Researcher: The surface this nanobody covers is a mostly helical face of a bacterial TraR/DksA C4-type zinc finger protein.

The target is: MPLKKKDLKRFRDLLEEKKAALLQNAQRTLHEDMALDSADLPDEMDLASSEYLQSFTFRLRGREKTFLKKIDHALAKLDGGSFGVCEECSEEISLKRLDARPETALCIRCKEDQEKVEKAYG

The starting binder is: QVQLVESGGGVVQAGGSLRLSCAASGSIYSIIIMAWYRQAPGNVRRLVAAILSTGGGPNYEDSVRGRFTISRDNAENTVSLQMNSLKPEDTAIYYCNVAHLPPGSDDVEQSWGQGTQVTVSS

Structure prediction before any mutation:
């Protein structure tokens, strides 16, 4: 019933891989935008030189921020020992669901119930 | 409230090396990206190097590429800048900067260190 130590390590690796991919994609998008903007300027872009981190963080979209928070929340649950337990019903989340979405806080049933409520209030 | 403590600055001869270190402490949940900036007298603060919190995607100002290496230790929440083959033009105040996404917030926050002086003499 409880996840084994090797499963917890595997899910930590998956979560870290997802976080790395998310941040790397945001960085690539920022650099592509900077390259387009610099084509319009004769010199080095001062905004990119002096406010790089601000520009990077401004490029993170709302859904990317939400995804990042879910990943870090799941990593915190791994550290605290509650990973793999549904936050709504307290049942174990299936390995299949965790393999596909290790950042999930809800089992599939509770997630589907949440989505029905969200659509009703749109 | 994130506090950043820089160390490793000082005076060095041209051709020498220094290693800067920046330790982050306080309420540092989702660190996203970490960077070093520098500011020479009479100039704007400019990016020197940045690294994703996951350790990937290091990015460098052209004038330091191949001479400086940014690296990160997730366990200690530190970022370091190894500066080799130093030149007098590298003389500046070096600042550590991190961006993080606090829990319960959609706003990315940035923190700056107080800076550490690097002086490269001929």

Modeller: That face combines hydrophobic residues, including Leu53, Phe56 and Leu60, with charged Lys65, Lys69 and Asp72. Every structure and verdict on binding here is predicted, not measured. Numbering is sequential along each chain, with no antibody scheme. Each mutant is compared with the reference, the best design so far.

Researcher: What about L52Y with G57S? Binder Leu52 rests against target Leu23, Gln24, Gln27 and Phe56, and binder Gly57 hydrogen-bonds to Gln27 through its backbone.

Modeller: The mutant ranks far lower, with no reliable binding pose. Tyrosine's hydroxyl may suit this partly nonpolar patch poorly, though either mutation could be responsible.

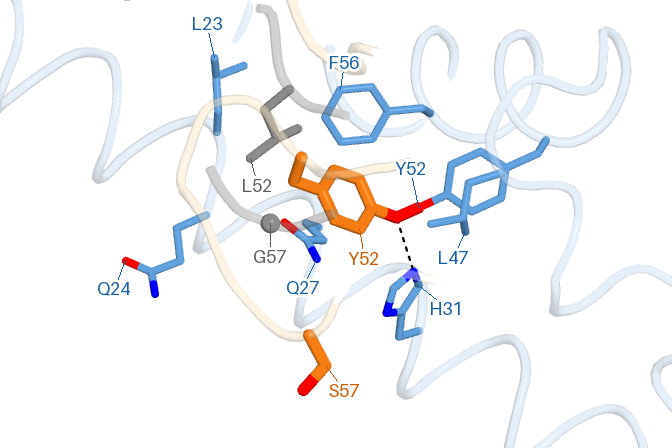
L52Y and G57S near target Leu23, Gln27 and Phe56, with old side chains gray, new ones orange and target residues blue. Throughout, dashed lines are the polar contacts of just the one model drawn; only those that persist from model to model count as bonds in the text.

Researcher: And L52F at that patch, with S105D, where serine's backbone bonds to target Lys69?

Modeller: This also ranks far lower. Its placement is uncertain, so contacts cannot explain why.

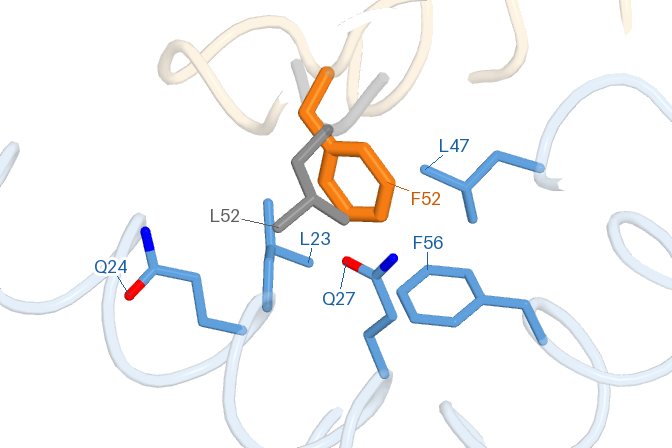
L52F beside target Leu23, Gln24, Gln27 and Phe56.

Researcher: Binder Ile33 touches target Leu53 and Phe56, while binder Leu101 lies against target Lys65 and Lys69. What do I33G and L101V do?

Modeller: They lower the rank sharply, leaving no dependable pose. Both shorten hydrophobic side chains, probably sacrificing packing.

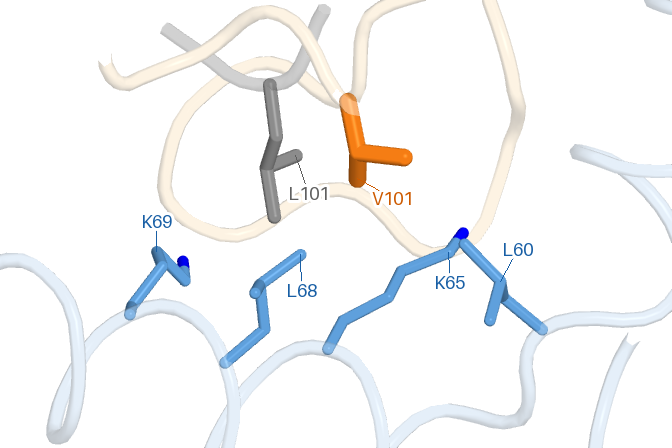
L101V laid onto the reference pose, near target Lys65 and Lys69.

Researcher: Suppose L52F comes with N97G, removing an asparagine that touches target Leu53?

Modeller: The rank is about level, so the reference stays. Binder Phe52 keeps target Leu23, Gln27 and Phe56 but loses Gln24, and binder Gly97 only grazes Leu53. Binder Gly57 loses its bond, while Ile33 and Tyr37 gain packing that may compensate. Phenylalanine can apparently fit, casting suspicion on S105D in the earlier pairing.

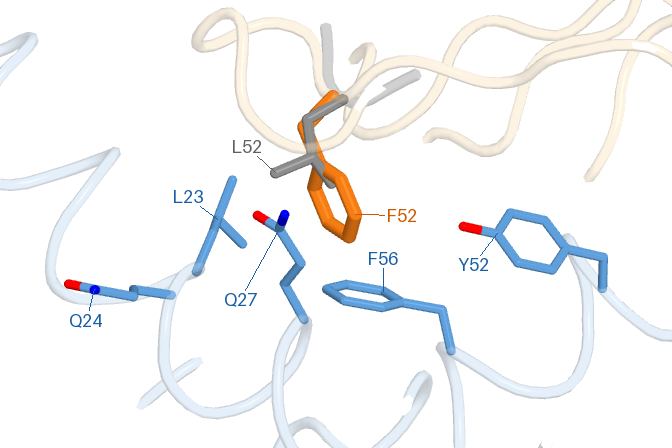
L52F among target Leu23, Gln27, Tyr52 and Phe56.

Researcher: How about A35S and G57D? The alanine contacts target Leu53, and the glycine bonds to target Gln27.

Modeller: Little changes in rank, and neither is kept. Binder Ser35 has no stable contact, but Asp57 preserves the Gln27 bond, plausibly because it uses the backbone.

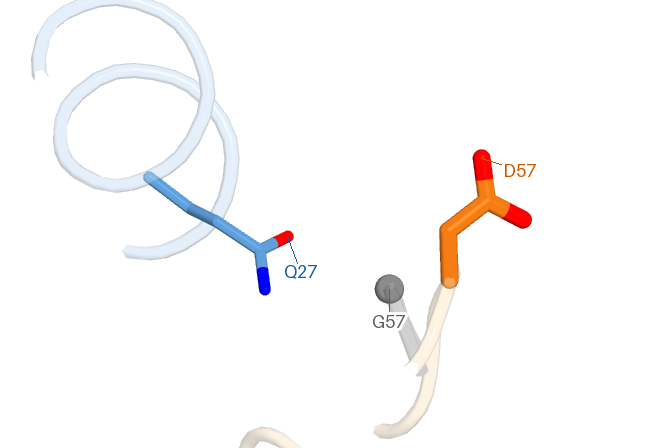
G57D beside target Gln27.

Researcher: Binder Ile32 nestles among target Leu23, Phe56, Leu60 and Leu68, and binder Val108 meets target Thr57. What of I32R with V108L?

Modeller: That pair ranks much lower and has no convincing pose. Burying arginine's charge among hydrophobic residues is a likely cost, although V108L may contribute.

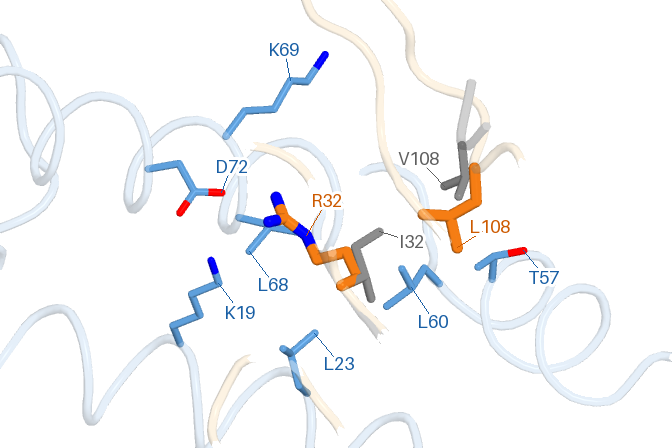
I32R and V108L laid onto the reference pose, near target Leu23, Thr57, Leu60 and Leu68.

Researcher: And A99P with D106S? The alanine grazes target Leu53 and Thr57. The aspartate forms a salt bridge with target Lys69, and its backbone bonds to Lys65.

Modeller: The rank falls steeply, and the pose is unresolved. Proline might distort the binder's CDR3 loop, and serine cannot supply the salt bridge.

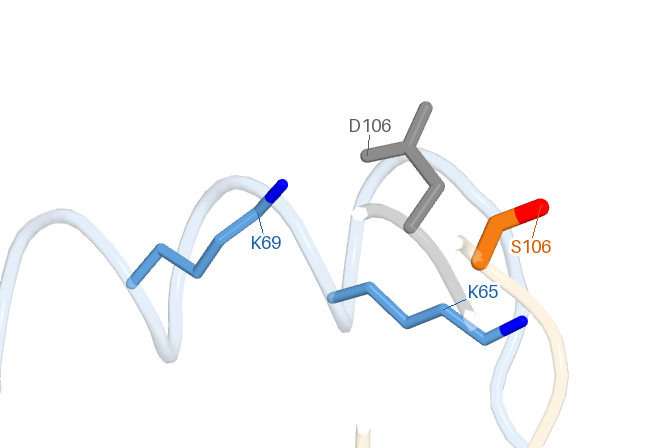
D106S laid onto the reference pose, beside target Lys65 and Lys69.

Researcher: What if that aspartate changes through D106N, alongside P102S, at a proline with no lasting target contact?

Modeller: It roughly ties with the reference, which stays. Binder Ser102 bonds through its backbone to target Lys69. Binder Asn106 loses the salt bridge but keeps the Lys65 bond, packs against that lysine and bonds to the backbone of target Gly62. The gains may offset the loss.

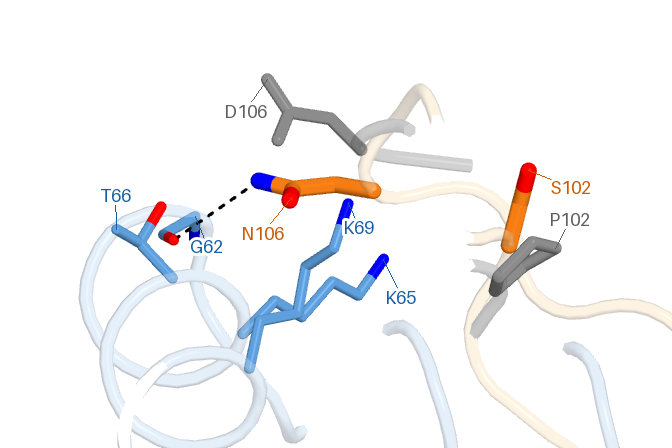
D106N and P102S near target Gly62, Lys65, Thr66 and Lys69.

Researcher: And D106N with S30T, where serine hydrogen-bonds to target Asp72?

Modeller: This ranks higher and becomes the reference. Binder Thr30 keeps the bond and packs against target Leu68, Lys69 and Asp72, probably helped by its extra methyl group. Binder Asn106 again engages target Gly62 and Lys65, now also bonding to Thr66 and Lys69. Both mutations may contribute.

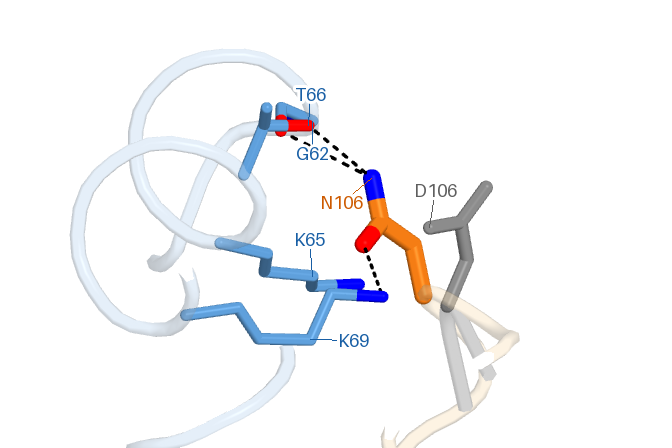
D106N among target Gly62, Lys65, Thr66 and Lys69.

Researcher: What happens when N106D reverses that asparagine mutation, and T54P replaces a threonine touching target Lys19 and Ala20?

Modeller: The mutant lands far lower, without a trustworthy pose. Aspartate lacks the amide's hydrogen-bond donor, and proline may strain the binder's CDR2, but their effects cannot be separated.

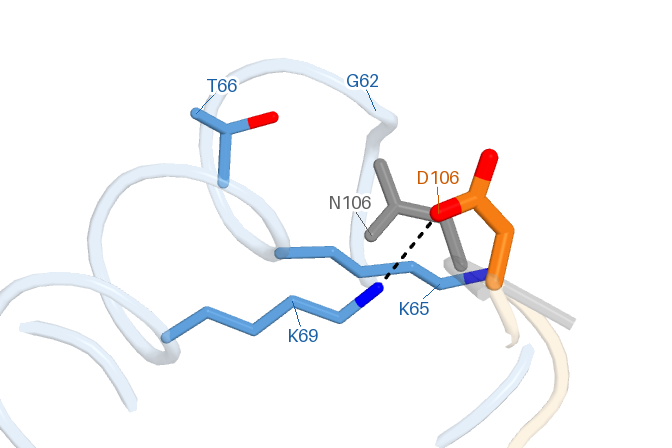
N106D near target Gly62, Lys65, Thr66 and Lys69.

Researcher: Consider N97F with A99V. The asparagine contacts target Leu53, and the alanine only brushes Leu53 and Thr57.

Modeller: It ranks far lower. Binder Val99 gains packing on target Thr57, but binder Phe97 hardly reaches Leu53. Binder Ala35 loses Leu53, and binder Arg46 its salt bridge to target Asp46. Despite new contacts nearby, the added bulk seems to shift the fit unfavorably.

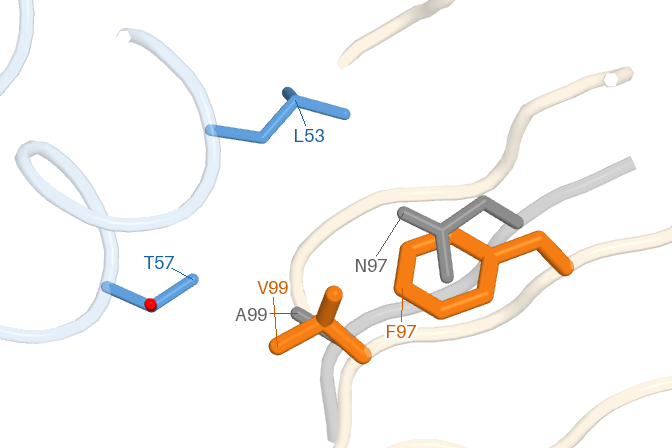
A99V and N97F beside target Leu53 and Thr57.

Researcher: How do I32T and L52S fare? The isoleucine now touches target Phe56 and Leu60, and the leucine still covers Leu23, Gln24, Gln27 and Phe56.

Modeller: They rank much lower, and no clear pose emerges. Smaller polar side chains probably cover this hydrophobic surface poorly.

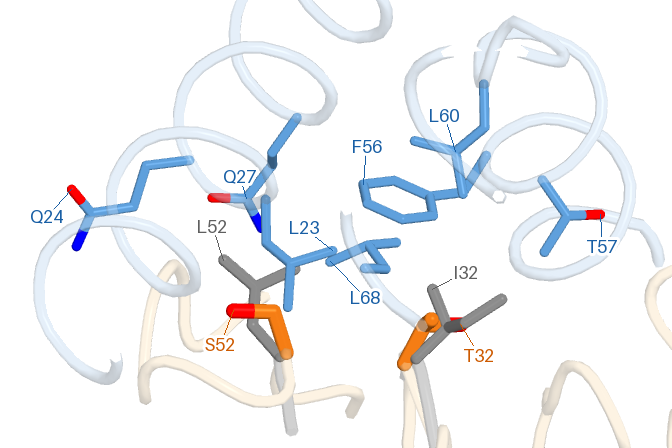
L52S and I32T laid onto the reference pose, near target Leu23, Phe56 and Leu60.

Researcher: And I32L at that same isoleucine, with H100W, where histidine has no consistent target contact?

Modeller: The pair ranks higher, and both carry forward. Binder Leu32 keeps only target Leu60, and the tryptophan finds no steady partner, though binder Pro102 gains a backbone bond to target Lys69. The mutated residues' contacts do not explain the gain; an indirect effect on loop shape is possible.

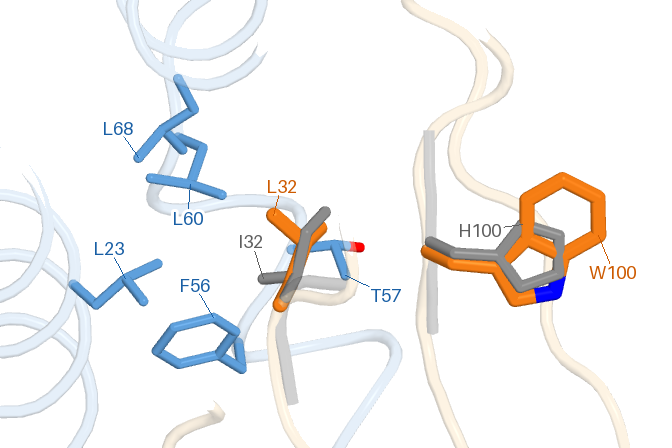
I32L and H100W with target Phe56, Leu60 and Leu68.

Researcher: What about L32S and I33V? The leucine meets target Leu60, and the isoleucine Leu53 and Phe56.

Modeller: The result is a far lower rank and an uncertain pose. Trimming these neighbors likely removes useful nonpolar contact.

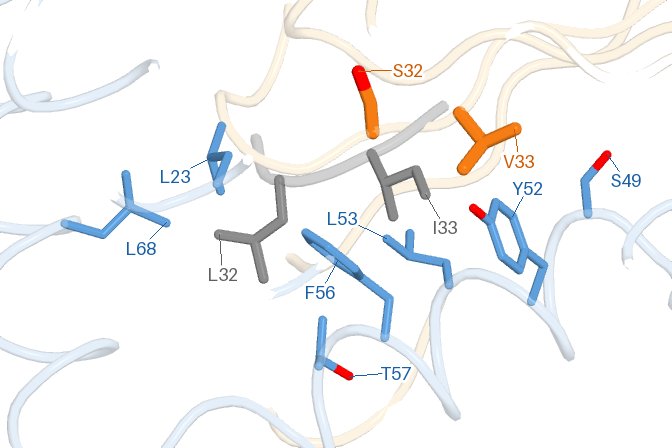
I33V and L32S near target Leu23, Leu53 and Phe56.

Researcher: And L52S with G57Y, changing the leucine over target Leu23 and Phe56 and the glycine bonded to Gln27?

Modeller: This falls far below the reference, with no credible pose. Serine may give up packing, and tyrosine may crowd the loop.

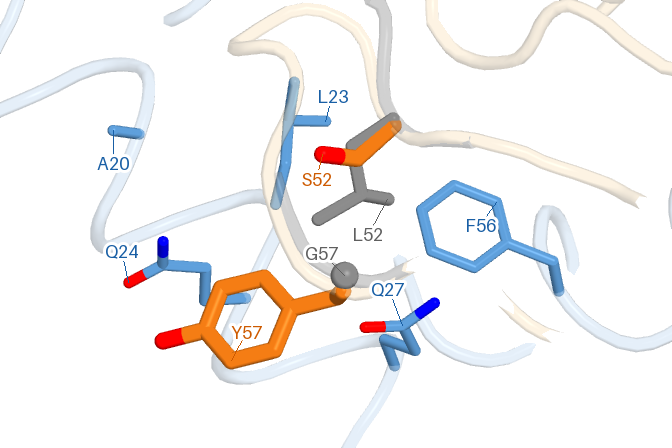
L52S and G57Y laid onto the reference pose, near target Leu23, Gln27 and Phe56.

Researcher: Which design is best overall?

Modeller: The one carrying S30T, I32L, H100W and D106N, which ranks far higher than the start and has a confidently predicted interface.

Its sequence is: QVQLVESGGGVVQAGGSLRLSCAASGSIYTILIMAWYRQAPGNVRRLVAAILSTGGGPNYEDSVRGRFTISRDNAENTVSLQMNSLKPEDTAIYYCNVAWLPPGSNDVEQSWGQGTQVTVSS

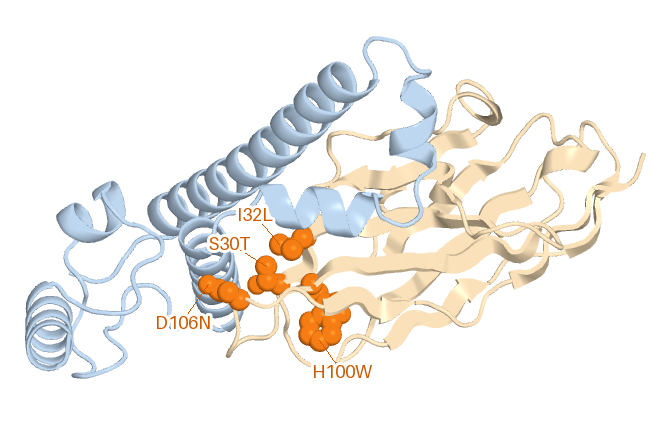
The final complex, with the target pale blue, the binder pale orange and side chains that differ from the start as orange spheres.

Researcher: What does this target want from a binder?

Modeller: The predictions favor substantial hydrophobic side chains at binder positions 32, 33 and 52, covering target Leu23, Leu53, Phe56 and Leu60. At the charged stretch, they favor binder Thr30 against target Leu68 and Asp72, together with binder Asn106 bonding to target Gly62, Lys65, Thr66 and Lys69. Binder Leu101 and the CDR3 backbone also engage those lysines, and binder Trp100 is favored alongside Leu32 despite lacking steady contact.

They disfavor charge at binder position 32, small polar residues at 32 or 52, shrinking 33, added bulk at 97 and 99 together, and proline at 54 or 99. Because the mutations come in pairs, each single-position lesson remains an inference.